The target is a lamin tail domain-containing protein from the Terrabacteria group: MEHRMANVEITQIYNNPSGRDSLDKEYIVIKNTTRDQKISMKGWIVSDMTPTGKDTHLFYFPEVVNSGFWTLDPGEVIFLMTGSGTNKFLAGTQEYPPQFHFYMQRAAFVWNNPGDTAYLRLPNGEFVHWMKVP

The starting design is a 63-residue minibinder: GPVRLTRRDLESPEGLLRAARRNFSPRNAAFAERVYEEEGEEELRKLFRNMILTSGRKVRLED

Predicted structure:
Amino acid sequence: MEHRMANVEITQIYNNPSGRDSLDKEYIVIKNTTRDQKISMKGWIVSDMTPTGKDTHLFYFPEVVNSGFWTLDPGEVIFLMTGSGTNKFLAGTQEYPPQFHFYMQRAAFVWNNPGDTAYLRLPNGEFVHWMKVP
Amino acid sequence: GPVRLTRRDLESPEGLLRAARRNFSPRNAAFAERVYEEEGEEELRKLFRNMILTSGRKVRLED
Repeated sequence: MEHRMANVEITQIYNNPSGRDSLDKEYIVIKNTTRDQKISMKGWIVSDMTPTGKDTHLFYFPEVVNSGFWTLDPGEVIFLMTGSGTNKFLAGTQEYPPQFHFYMQRAAFVWNNPGDTAYLRLPNGEFVHWMKVP
Repeated sequence: GPVRLTRRDLESPEGLLRAARRNFSPRNAAFAERVYEEEGEEELRKLFRNMILTSGRKVRLED
């Protein structure tokens, strides 16, 4: 196992550096990279950091989706949209993995600032993974 | 307790990594090392500041 691997990773940031795309096209993708571990992500955190080091744009993963407790199972992905919507789980198809959709409920872009970094953190605040905004 | 730093800690990435091992959890110290290896000194310094701020701890500069 390489020192860079984590059990849950940010795999993509799809941002809008030009300001031309709609808010519903900004999201990050997070994946359970393990072969066999179901992972409860209740209370895990996605955040960024301003140049002054202040936490901004905090998102906390919920305890329930569709009135049920959830885990991120091996190979499943999360799409965390910047905009508004209803959290849901979509069963996989031949073309797409099983996936969760979560929403930060923001009215403005989050991942469009040069030099920003997205951080994935445990509920206690410890760091799991990162990805620089392209 | 406070985050204990020296001026020497702040002068190099190696100093910051030693300070991270002294002051933060093994997970966070290992994370800082990975960030330095993959992204370099500027990103390590941003992360180190982030770790201090999110801890809520005050800094004690010890020279």

All structures and effects here come from computational prediction, and real binding may differ.

Binder helices 3 and 4 lie against the target's strands and adjoining loops. On helix 3, F31 nestles among target Y119, F127, V128, H129 and W130, while R34, V35, E38 and E39 gather around target W130. Binder S25, R27 and N28 meet target E126. On helix 4, L47 and M51 rest on target F127. Each step changes the working design, the best binder so far.

Problem. Could D9E+V35L weaken the interaction with the target?

Solution. Unlikely; it is predicted to strengthen it, and both changes are kept. Position 9, on helix 1, has no lasting target contact. L35 leans on target W130 as valine did, and binder E43 gains a salt bridge to target K132. The longer leucine may fit the indole better, though neither change is tested alone.

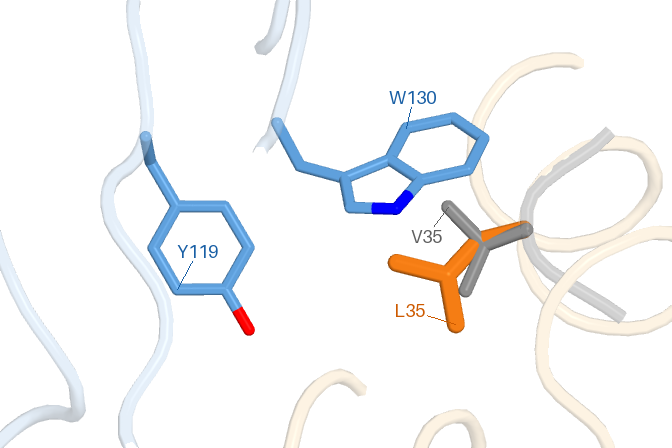
V35L beside target Y119 and W130, with the old side chain gray, the new one orange and target residues blue. The close-ups each come from a single predicted structure, whose polar contacts are dashed; the text counts only contacts that most of the models share.

Problem. Does L47W weaken or strengthen binding?

Solution. Neither; predicted binding holds steady, so L47 stays. Tryptophan meets the same target rings, Y119 and F127. Binder K46 and R49 gain contacts while the E43 salt bridge disappears. There seems to be room for bulk, but no reward.

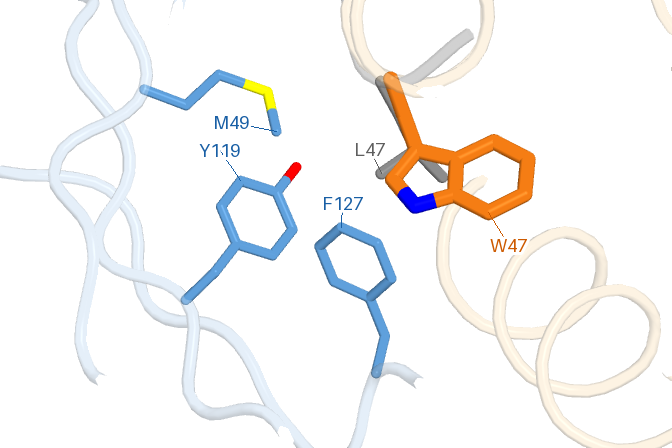
L47W with target M49, Y119 and F127.

Problem. Does L35I favour binding or disfavour it?

Solution. The prediction disfavours it, and L35 stays. Isoleucine still touches target W130, but the E43 salt bridge goes. L47W lost that bridge without net cost, so shape may matter more: isoleucine, like the original valine, branches next to the backbone and suits a helix less well.

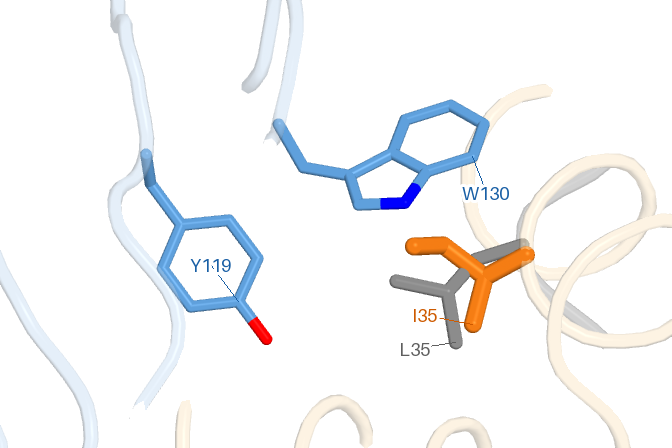
L35I with target Y119 and W130.

Problem. Hypothetically, would N28H make this binder worse or better?

Solution. Neither, by prediction, so N28 remains. Histidine keeps the hydrogen bond to the backbone of target F127 and adds packing against that residue, while binder M51 loses touch with it. Preserving the bond may be what makes the swap tolerable.

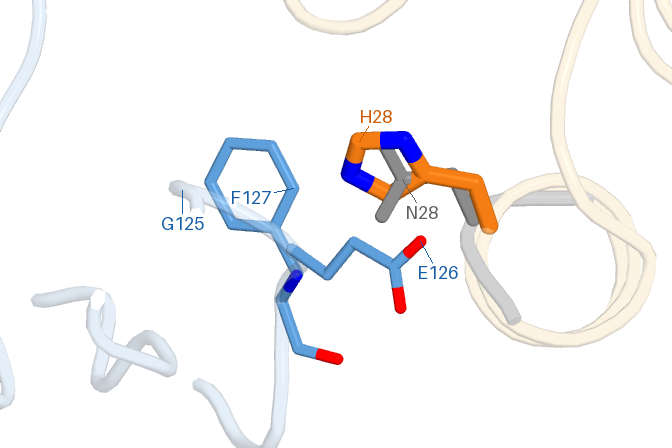
N28H with target G125, E126 and F127.

Problem. Suppose someone swaps in N28K+E39N. Would that be an upgrade?

Solution. No, a large predicted downgrade, and the pair is dropped. K28 lacks the bond to target F127's backbone. E39 had hydrogen-bonded to target W130 and lain against K132; the shorter, neutral asparagine only grazes them. The E43 salt bridge also goes. Either change could be responsible.

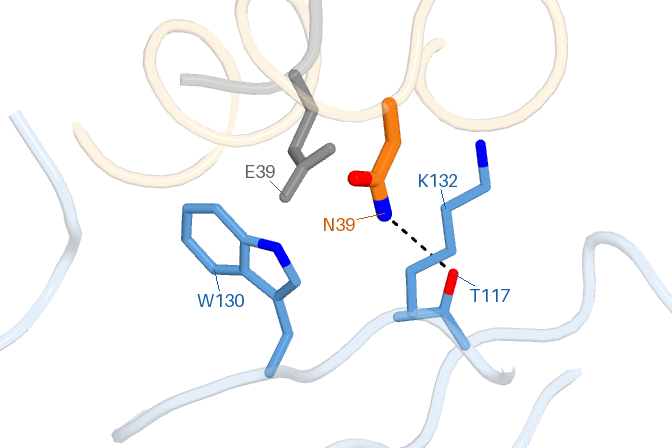
E39N with target T117, W130 and K132.

Problem. Is F31Y something I'd regret ordering?

Solution. Probably; predicted binding gets much worse, so F31 stays. Phenylalanine sits among target Y119 and F127 through W130, whereas the variant cannot be placed reliably. This snug site may have no room for an added hydroxyl.

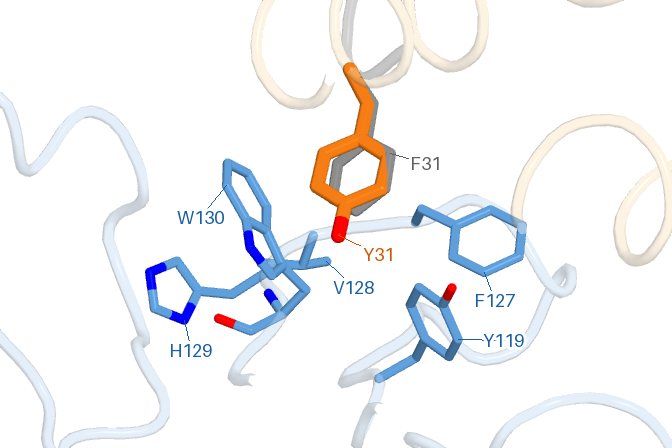
F31Y laid onto the earlier design's pose, with target Y119, F127, V128, H129 and W130.

Problem. Could F31W weaken the interaction?

Solution. Yes, it is expected to weaken it greatly and is discarded. Again the binder's position is uncertain, leaving no new contacts to interpret. The larger double ring plausibly overfills the site.

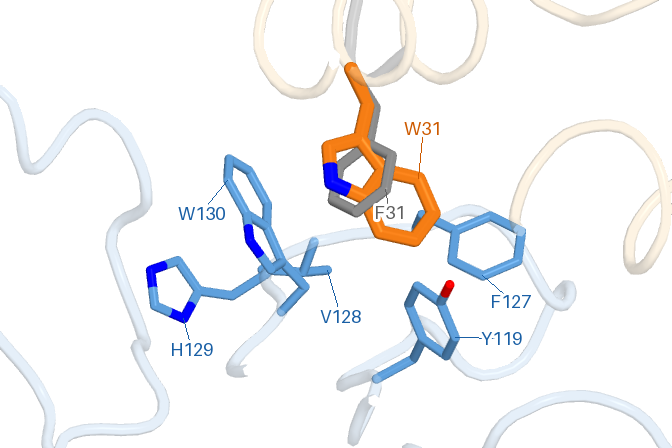
F31W laid onto the earlier design's pose, with target Y119, F127, V128, H129 and W130.

Problem. Does N28Q+N50M weaken or strengthen binding?

Solution. Neither in the model, so both asparagines remain. Q28 preserves the bond to target F127's backbone. On helix 4, N50 only skims the target, while methionine settles against its M49, G53, D55 and F127. Binder R27 loses packing on target L122 and E126, perhaps offsetting that gain.

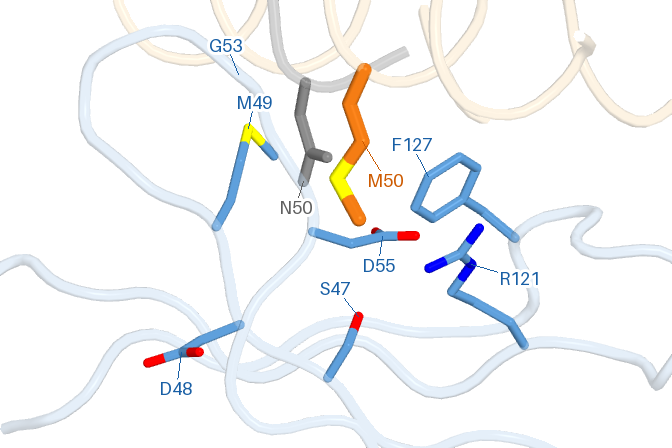
N50M with target S47, D48, M49, G53, D55, R121 and F127.

Problem. Does T54S favour binding or disfavour it?

Solution. The prediction strongly favours it, and S54 joins the working design. Threonine on helix 4 brushes target R121; serine brushes R121 and D55. The clearer gains lie nearby: binder N50 meets target G53 and hydrogen-bonds to D55, and binder K46 reaches target P51, though M51 leaves target F127. Removing a methyl group may let the helix seat better.

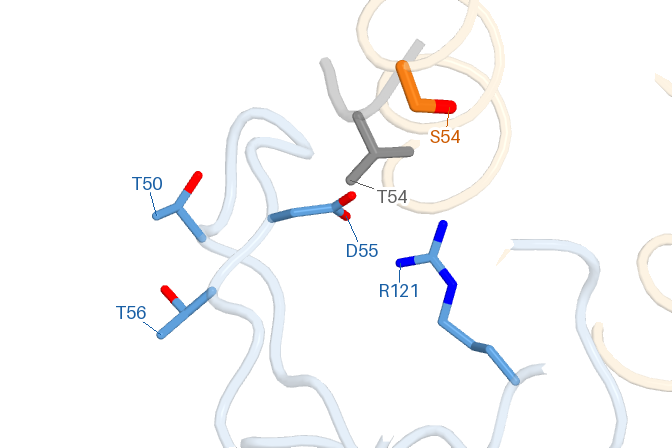
T54S with target T50, D55, T56 and R121.

Problem. Hypothetically, would L47N make this binder worse or better?

Solution. Much worse, by prediction, so L47 stays. Leucine's packing on target F127 gives way to a hydrogen bond with target Y119, which binder E43 stops bonding to. Since tryptophan was tolerated, this position probably needs a hydrophobic surface.

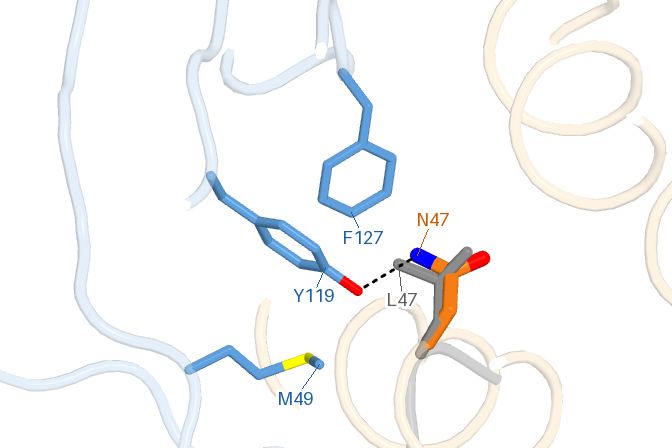
L47N with target M49, Y119 and F127.

Problem. Suppose someone swaps in E42A+L61F. Would that be an upgrade?

Solution. Yes, a predicted upgrade, and both are carried forward. Neither position 42 on helix 4 nor 61 on strand 2 keeps in contact with the target, before or after. The contacts leave this gain unexplained.

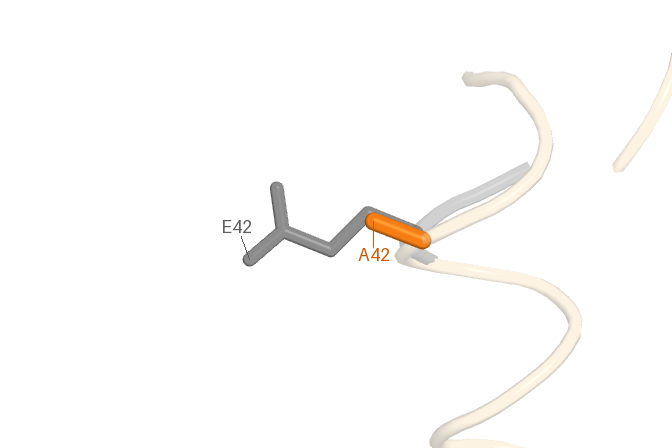
E42A, with no target residue close enough to draw.

Problem. Is R27W+K46V something I'd regret ordering?

Solution. Probably; expected binding falls sharply, and neither is kept. W27 bonds to target F127's backbone but gives up arginine's salt bridge to target E126 and contact with L122. K46 lay along target M49 and P51; valine scarcely reaches M49. Lost charge, lost reach or both may be to blame.

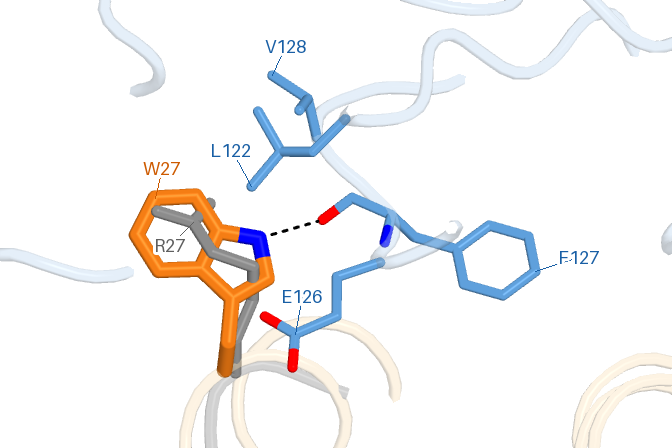
R27W with target L122, E126, F127 and V128.

Problem. Could E39D+K46L weaken the interaction?

Solution. Yes, substantially in the model, so both are dropped. D39 retains the hydrogen bond to target W130 but no longer lies against K132. L46 misses target P51 and only grazes M49, and binder N50 loses its bond to target D55. Both replacements are shorter, suggesting that reach matters at one or both positions.

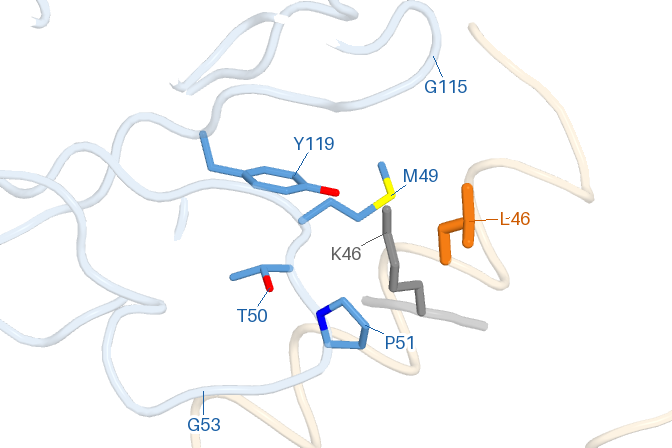
K46L with target M49, T50, P51, G53, G115 and Y119.

Problem. Does P26W+E38Q weaken or strengthen binding?

Solution. Neither; the prediction is about level, and the working design stands. Position 26, on helix 3, stays clear of the target. Q38 rests on target W130 as glutamate did, so charge there seems dispensable.

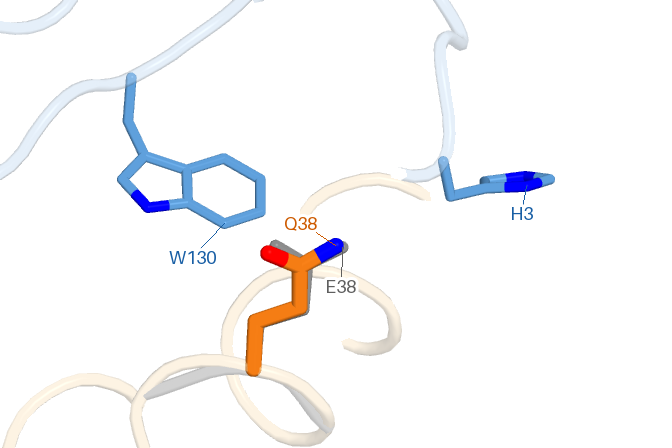
E38Q with target H3 and W130.

Problem. Does L35G+E39S favour binding or disfavour it?

Solution. The prediction heavily disfavours it, and the pair is dropped. Glycine all but loses leucine's contact with target W130 and may loosen the helix. S39 hydrogen-bonds to target K132 but leaves W130, while binder E43 loses its links to target T117 and K132. Together the changes appear to strip too much from around the indole.

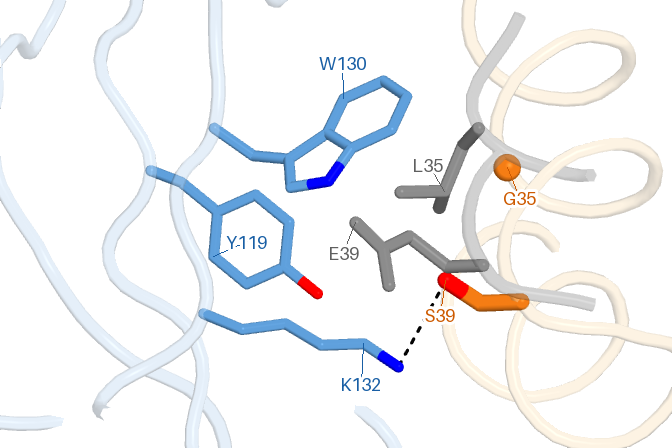
L35G+E39S with target Y119, W130 and K132.

Problem. Hypothetically, would F31M make this binder worse or better?

Solution. Far worse, by prediction, so F31 stays. Methionine still contacts target F127 through W130 but misses Y119, and binder E43 loses its bond to that tyrosine. Alongside F31Y and F31W, this suggests a site matched to phenylalanine's size and flat, nonpolar ring.

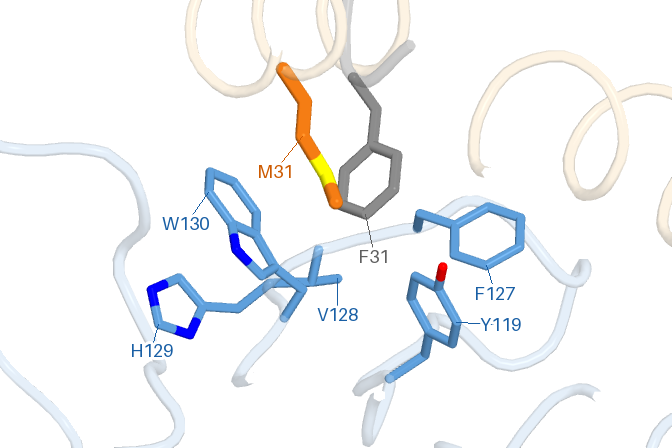
F31M with target Y119, F127, V128, H129 and W130.

The best design carries D9E+V35L+E42A+T54S+L61F, has a confidently modelled interface and is predicted to bind far better than the start: GPVRLTRRELESPEGLLRAARRNFSPRNAAFAERLYEEEGEAELRKLFRNMILSSGRKVRFED

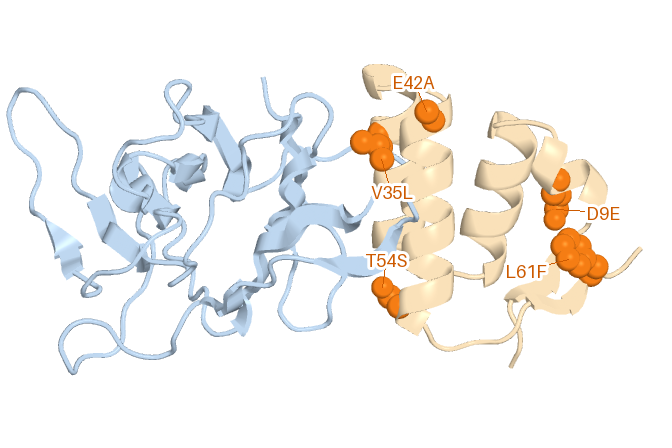
The final complex, target pale blue and binder pale orange, with side chains that differ from the start as orange spheres.

For this target, the predictions favour hydrophobic cover over its aromatic residues: phenylalanine at binder position 31, leucine at 35 against target W130, and a sizeable hydrophobic side chain at 47 against target F127. Serine is preferred to threonine at 54, near where binder N50 bonds to target G53 and D55.

Around that core, they favour a hydrogen bond from position 28 to target F127's backbone, and E43 linking to target T117, Y119 and K132. Long, charged side chains also look worth keeping: R27 at target E126, E39 at target W130 and K132, and K46 along target M49 and P51, although these three were changed only in pairs. The predictions argue against replacing F31, putting isoleucine at 35 or a small polar residue at 47, and shortening 39 or 46.